The target was the mRNA interferase RelE/StbE from Bacteroidota.

Target sequence: MKIEFTKKFQKQVVKSADRATKKKLLDIIQQTQQANSLNNIRKLKKLKGYNNTYRIRLGDYRIGIYIQKDTVIFAAFDHRSDIYKYFP

Starting antibody Fv, numbered sequentially along each chain: VH: QVQLVQSGAEVKKPGASVKVSCKAFGYSFTGYLIHWVRQAPGQGLEWVGWILVLAGETNYAQKFQGRVTMTRDTSISTAYMELSRLRSDDTAVYYCARSTIFTNILDIWGQGTMVTVSS VL: DIQMTQSPSSVSASVGDRVTIACRASESISNNLNWYQQRPGKAPQLLIYAASTRASGVPSRFSGSGSGTDFTLTINSLQPEDFATYYCQQEDTQNVTFGGGTKLEIK

Modelled complex:
């Protein structure tokens, strides 16, 4: 699948001091890029009440994404207690 | 071919400013960081900072805070570093280099721009 | 900031020799350590990342090892083109820190 990053996502990634979490995040992105369908994306959950909107779980963090055709747009990366205050 | 091409050598007087450019070829410019690294004659490498190309956000080494400004123009795939209030110990070769947003691995470097500060 | 110390500052060796260059971090950086080669008059080039992974196109005579605070770069069967200065660089934090460099002179 094709991968895109939003400005907010990129800002959140570069501000993270946790190198281990960035490595796991990169692994998730690579696995998503290699996935042939949504069924191959681990820890994926659709968000109720929103079109084409999902999250991927990464420990206490959440990765907010939009999926349109064959493109996955990484839109947010934050702690589970904070991400849904603004994502979608 | 992935490469970074920098502007030519500069000679400046103390108190002036210099702006060095770094043009990217062969890759998606907005997907990366651009770092700036300098090297005084006969000395080691010194990190100046980076710019997040897509958003324009910057991170500067504390030593350069207040004197350095990093910018970019995404329409021409070019990053800039401006250093103000120059002094003789700013004489160095200034390199740009890229990394992904997930690492600070500097995998592609520009050829360097010599900046000489002399009275 | 994490300080990086390289040793030796310079070394002379012959073609075919095995050379080892050391890099020490002031605190643990896991494997978040990269090596660069800078030939005289040229820009640095990425040599090793993640302590031990060779960058694309880097000959197999270059190897990196270590974790935590102590790292080494080893060049097996030194070649004339390996005359250069070598820098380690940490990336465990958002800021970048380089070692002071090791100049390798070929006898």
């Amino acid at each position: 699948m094709k991968i895109e990053f939003t400005k907010k996502f990129q800002k959140q990634v570069v501000k993270s001091a946790d190198r281990a979490t960035k490595k796991k995040l990169l692994d998730i992105i690579q696995q998503t890029q290699q996935a042939n369908s949504l069924n191959n994306i681990r820890k994926l959950k659709k968000l109720k009440g929103y079109n084409n909107t999902y999250r991927i779980r990464l420990g206490d963090y959440r990765i907010g994404i939009y999926i349109q055709k064959d493109t996955v747009i990484f839109a947010a990366f934050d702690h589970r207690s904070d991400i849904y205050k603004y994502f979608p | 071919q992935v490469q970074l091409v920098q502007s030519g050598a500069e000679v400046k007087k103390p108190g002036a400013s210099v702006k060095v450019s770094c043009k990217a070829f062969g890759y998606s410019f907005t997907g990366y960081l651009i770092h700036w690294v300098r090297q005084a004659p006969g000395q080691g490498l010194e990190w100046v900072g980076w710019i997040l190309v897509l958003a324009g956000e910057t991170n500067y080494a504390q030593k350069f805070q207040g004197r350095v400004t990093m910018t970019r123009d995404t329409s021409i795939s070019t990053a800039y570093m401006e250093l103000s209030r120059l002094r003789s110990d700013d004489t160095a070769v200034y390199y740009c280099a890229r990394s992904t947003i997930f690492t600070n691995i500097l995998d592609i470097w520009g050829q360097g721009t010599m900046v000489t500060v002399s009275s | 900031d994490i300080q990086m110390t390289q040793s030796p500052s310079s070394v002379s060796a012959s073609v075919g020799d095995r050379v080892t260059i050391a890099c020490r971090a002031s605190e643990s950086i896991s494997n978040n350590l990269n090596w660069y080669q800078q030939r005289p008059g040229k820009a640095p080039q990425l040599l090793i990342y993640a302590a031990s992974t060779r960058a694309s196109g880097v000959p197999s005579r270059f190897s990196g090892s270590g974790s935590g605070t102590d790292f080494t770069l080893t060049i097996n069967s030194l070649q004339p083109e390996d005359f250069a200065t070598y820098y380690c660089q940490q990336e465990d934090t958002q800021n970048v820190t380089f070692g002071g460099g090791t100049k390798l002179e070929i006898k």

All structures and outcomes here were predicted computationally, and none was tested by experiment.

## Trial 1

The swaps were heavy-chain E to P at position 57 and I to L at 101, with light-chain D to A at 92. On the target, E57 had salt-bridged K15, I101 had rested against Q10 and V13, and D92 had grazed A17 and R19. The predicted effect was a large impairment. No reliable binding arrangement emerged, so contacts could not explain it.

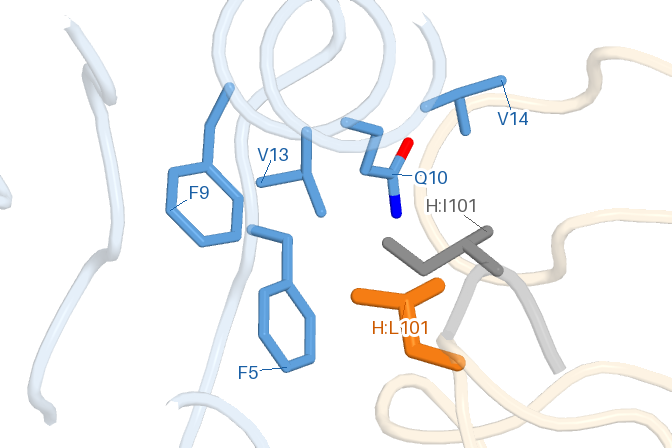
Heavy-chain I to L at position 101 near target Q10 and V13, with the old side chain gray, the new orange and target residues blue. Throughout, dashed lines are the polar contacts of just the one model drawn; the discussion ignores those that don't recur across predictions.

## Trial 2

Heavy-chain G to I at position 31 and L to A at 54 accompanied light-chain D to F at 92. G31 had brushed target Q10, L54 had covered target K7 and Q10, and D92 had skimmed target A17 and R19. Predicted binding went down sharply. The antibody shifted, bringing I31 and A54 against target F5, while F92 found no stable partner. Lost heavy-chain contacts with target Q10 and V14 probably outweighed the gains.

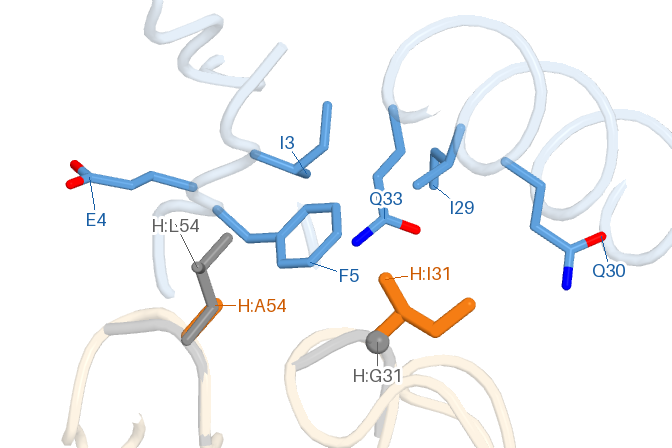
Heavy-chain L to A at position 54 and G to I at 31 near target F5 and Q30, with the old binder overlaid on the new placement.

## Trial 3

The heavy chain took E to D at position 57, which had paired with target K15, and I to D at 101, which had touched target Q10 and V13. Once these swaps were made, the modelled interaction was badly undermined. D57 salt-bridged target K11 and K15, and D101 hydrogen-bonded target Q10 but left V13. Placing a charge beside the target's valines may have cost more than these bonds returned.

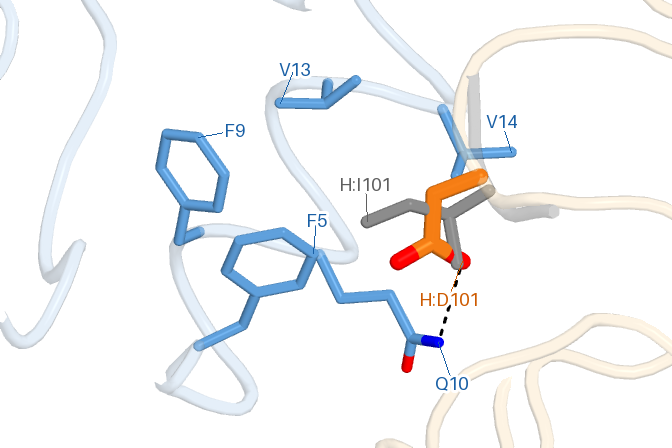
Heavy-chain I to D at position 101 near target Q10, V13 and V14.

## Trial 4

The single swap was light-chain N to W at position 32, where asparagine had touched target R19 and hydrogen-bonded target K23. This raised predicted affinity, and the variant became the parent sequence. W32 lay against both residues, although light-chain N31 lost its bond to K23. The broad ring probably suited the long hydrocarbon stems of arginine and lysine.

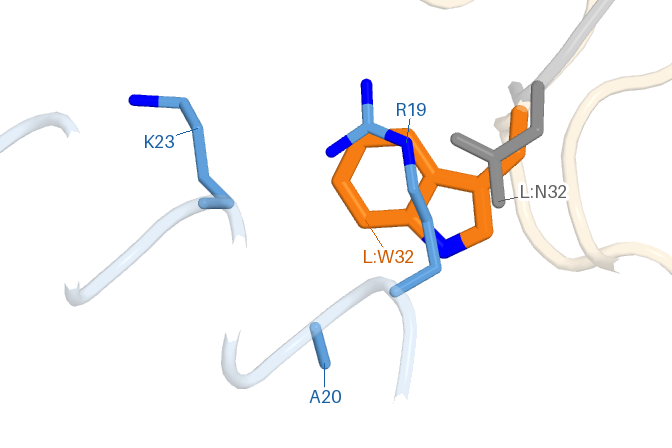
Light-chain N to W at position 32 near target R19, A20 and K23.

## Trial 5

Light-chain W to D at position 32 replaced the ring lying against target R19 and K23. With this swap, predicted affinity fell steeply. D32 salt-bridged both residues, while heavy-chain T103 lost contact with R19. Salt bridges must compete with water, and here they apparently could not replace the packing.

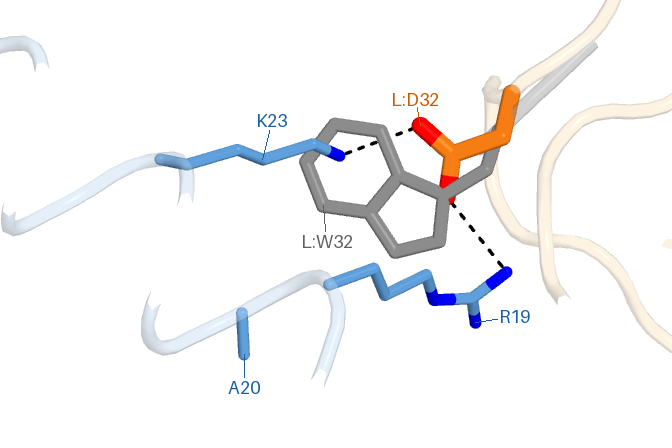
Light-chain W to D at position 32 near target R19 and K23.

## Trial 6

The heavy-chain swaps were L to D at position 52 and I to V at 105. L52 had nestled against target Q10, K11 and V14, while I105 had just reached target R19. The likely result was a severe impairment. D52 offered only a hydrogen bond to Q10, and V105 made no lasting contact. Losing the leucine's nonpolar surface seemed the likelier cause, though it was not isolated.

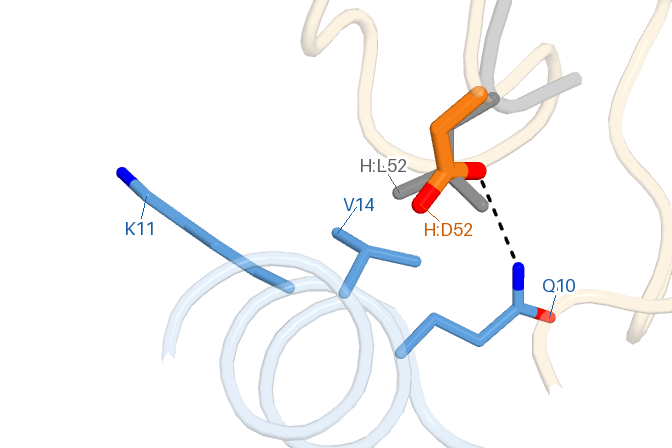
Heavy-chain L to D at position 52 near target Q10, K11 and V14.

## Trial 7

Heavy-chain I to L at position 105 joined light-chain E to L at 91 and D to S at 92. E91 had salt-bridged target R19, which the other two had grazed. Predicted binding went down. Of the new residues, only L91 even brushed R19, and light-chain W32 came away from target K23. The missing charge pair was a plausible cause.

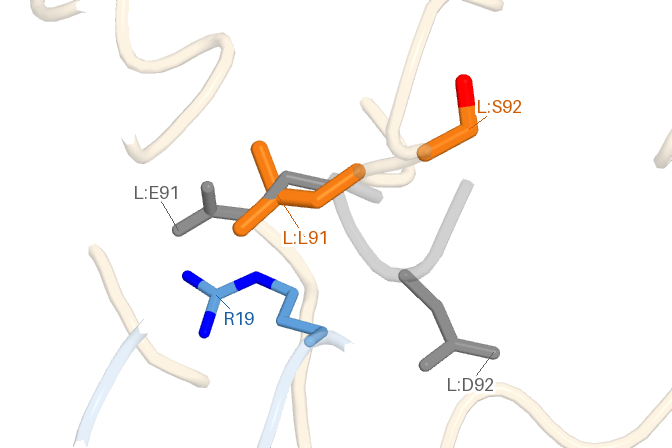
Light-chain E to L at position 91 and D to S at 92 near target R19.

## Trial 8

The heavy chain received L to D at position 52, L to W at 54 and E to Y at 57. Together the leucines had covered target K7, Q10, K11 and V14, while E57 only skimmed target K11 and K15 in this parent sequence. With these swaps made, the computed interaction was greatly weakened. W54 spread across target F5, T6, K7 and Q10, and Y57 met target K15, but D52 reached only Q10. As in trial 6, aspartate may have been a poor substitute for leucine.

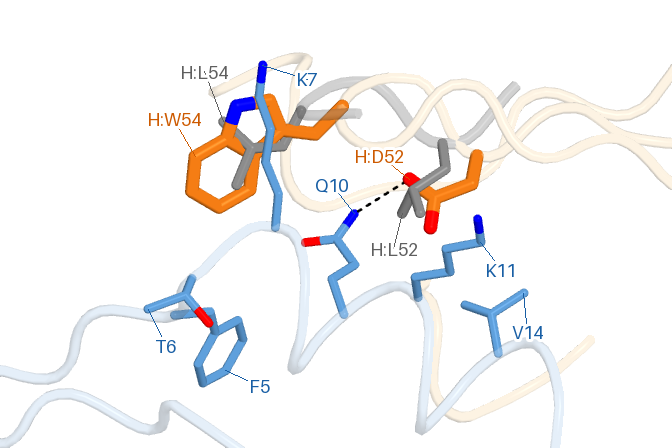
Heavy-chain L to W at position 54 and L to D at 52 near target F5, K7, Q10 and V14.

## Trial 9

Heavy-chain I to D at position 101 was tried alone, replacing the side chain against target Q10 and V13. It lowered predicted affinity drastically, leaving no dependable placement to inspect. This swap was therefore harmful by itself, probably because a carboxylate is costly to strip of water beside a nonpolar surface.

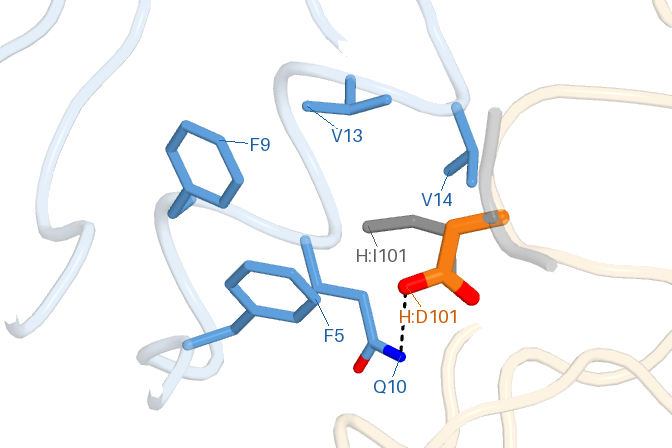
Heavy-chain I to D at position 101 near target F9, Q10 and V13.

## Trial 10

Heavy-chain A to W at position 55 came with light-chain W to D at 32. A55 had sat against target K7 and K11, and W32 against target R19 and K23. Expected affinity dropped far below that of the parent sequence. The complex was too uncertain to interpret, and since D32 had already done harm alone, the effect of W55 remained unknown.

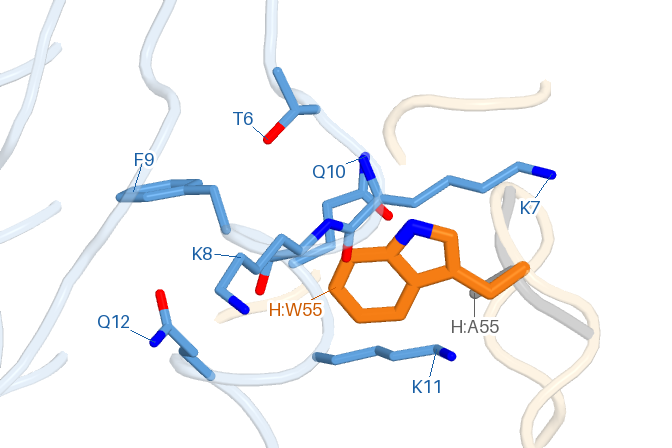
Heavy-chain A to W at position 55 near target K7 and K11, with the variant overlaid on the earlier design's placement.

## Trial 11

The swaps were heavy-chain T to E at position 103 and light-chain W to N at 32. Both old residues had touched target R19, and W32 also target K23. The prediction was an impairment. E103 salt-bridged R19 and reached target L26, while N32 hydrogen-bonded K23. These added bonds did not explain the decline, and either swap could have been responsible.

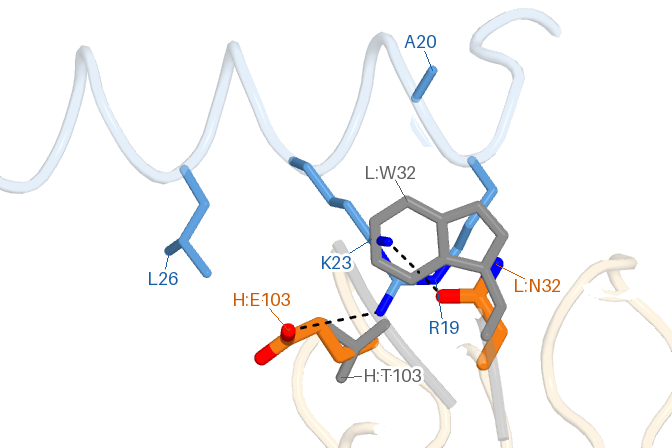
Light-chain W to N at position 32 and heavy-chain T to E at 103 near target R19, K23 and L26.

## Trial 12

Heavy-chain T to S at position 30 removed a methyl group from a residue whose backbone had hydrogen-bonded target Q10. Predicted binding stayed about level, and the parent sequence was kept. S30 only grazed Q10, suggesting that neither the methyl nor that bond contributed much.

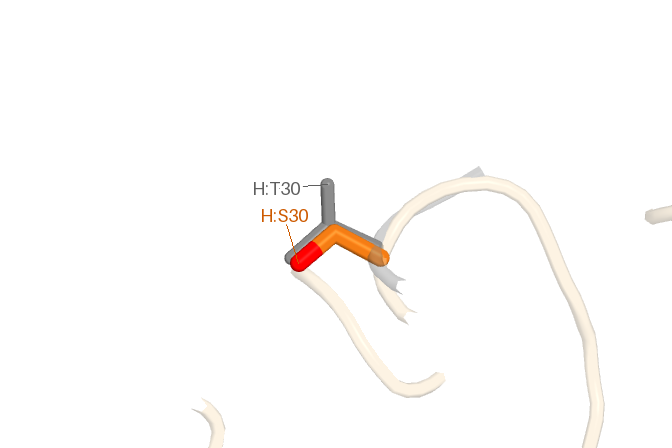
Heavy-chain T to S at position 30, with no target residue near enough to draw.

## Trial 13

Heavy-chain G to N at position 31 was paired with light-chain D to N at 92. The old residues had lightly touched target Q10 and R19, respectively. Once both swaps were made, the modelled interaction was strengthened, and this became the parent sequence. N31 settled against target F5, while N92 still only brushed R19. The added aromatic contact may have helped, but removing the light-chain charge could also have mattered.

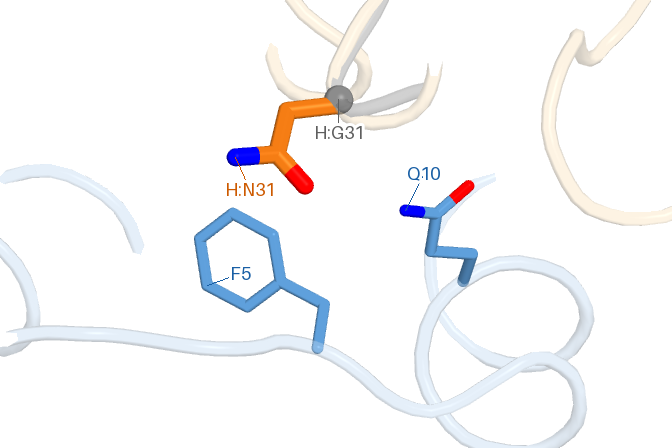
Heavy-chain G to N at position 31 near target F5 and Q10.

## Trial 14

Heavy-chain E to D at position 57 and T to N at 103 joined light-chain Q to N at 94. On the target, E57 had salt-bridged K15, T103 had leaned on R19, and Q94 had hydrogen-bonded the V14 backbone. The combination raised predicted affinity and became the parent sequence.

D57 paired with target K11 instead, and N103 only skimmed target R19 and L26. N94 kept the backbone bond and added one to target K22, which heavy-chain F102 now also touched. Engaging K22 plausibly helped, though no swap was isolated.

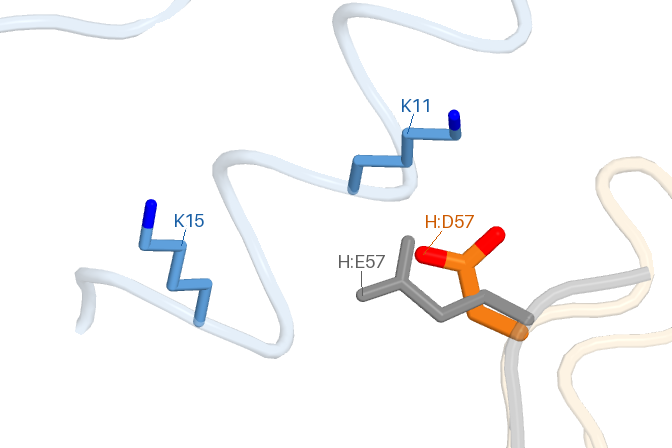
Heavy-chain E to D at position 57 near target K11 and K15.

## Trial 15

Light-chain W to N at position 32 and N to D at 92 restored two starting residues. W32 had covered target R19, A20 and K23, and N92 had grazed R19. Predicted affinity was roughly preserved, and the parent sequence stayed. Light-chain N31 and N32 hydrogen-bonded K23, and light-chain E91 gained a backbone bond to R19. In this background, polar bonds may have made up for the ring.

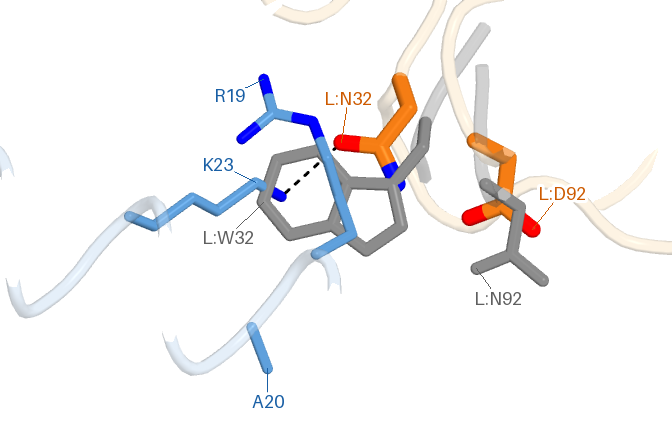
Light-chain W to N at position 32 and N to D at 92 near target R19, A20 and K23.

## Trial 16

The heavy-chain swaps were T to Y at position 30, whose backbone had bonded target Q10, and N to W at 103, which had brushed target R19 and L26. The computed effect was an impairment. Y30 kept the bond, and W103 covered target R19, K22, K23 and L26. However, heavy-chain F102 lost target F9 and K22, and light-chain W32 lost K23, suggesting that the new tryptophan crowded its neighbours.

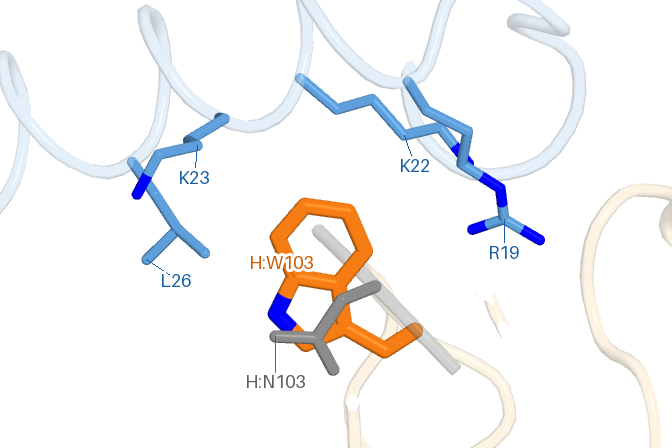
Heavy-chain N to W at position 103 near target R19, K22, K23 and L26.

## The resulting design

The best design came from trial 14 and was predicted to bind far better than the start. It carried the new residues N31, D57 and N103 in the heavy chain, and W32, N92 and N94 in the light chain.

Final sequence: VH: QVQLVQSGAEVKKPGASVKVSCKAFGYSFTNYLIHWVRQAPGQGLEWVGWILVLAGDTNYAQKFQGRVTMTRDTSISTAYMELSRLRSDDTAVYYCARSTIFNNILDIWGQGTMVTVSS VL: DIQMTQSPSSVSASVGDRVTIACRASESISNWLNWYQQRPGKAPQLLIYAASTRASGVPSRFSGSGSGTDFTLTINSLQPEDFATYYCQQENTNNVTFGGGTKLEIK

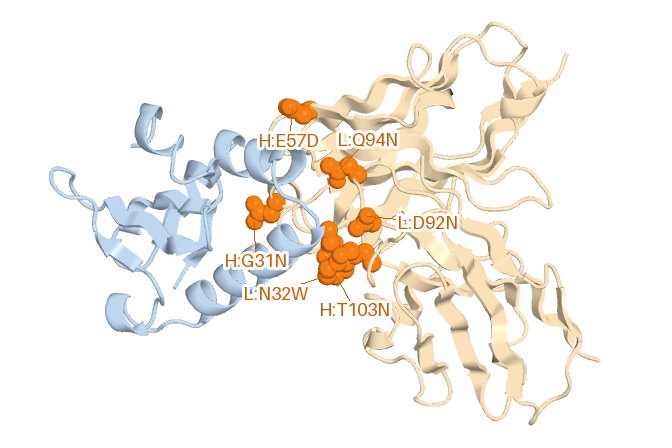
The final complex, with the target pale blue, the binder pale orange and side chains that differ from the start as orange spheres.

## What the predictions favored

The predictions favored a nonpolar centre against the target's helices. Heavy-chain F102, never swapped, sat among target F5, F9, V13, K22, L25, L26 and I29. Heavy-chain W50, L52, L54, A55 and I101 covered the target face from K7 to V14.

Around that centre, the preferred design used polar partners: acidic light-chain E91 for target R19, acidic heavy-chain D57 for target K11, and the amide of light-chain N94 for target K22 and the V14 backbone. Heavy-chain N31 added contact with target F5. All of these were varied only in combinations. Tryptophan at light-chain 32 helped on its own, although asparagine did about as well in a later paired swap.

The predictions argued most directly against aspartate at heavy-chain 101 or light-chain 32. Combined swaps also cautioned against aspartate at heavy-chain 52, removing the charge at light-chain 91, and a bulky ring at heavy-chain 103. Extra salt bridges or larger side chains generally did not pay when established packing was lost.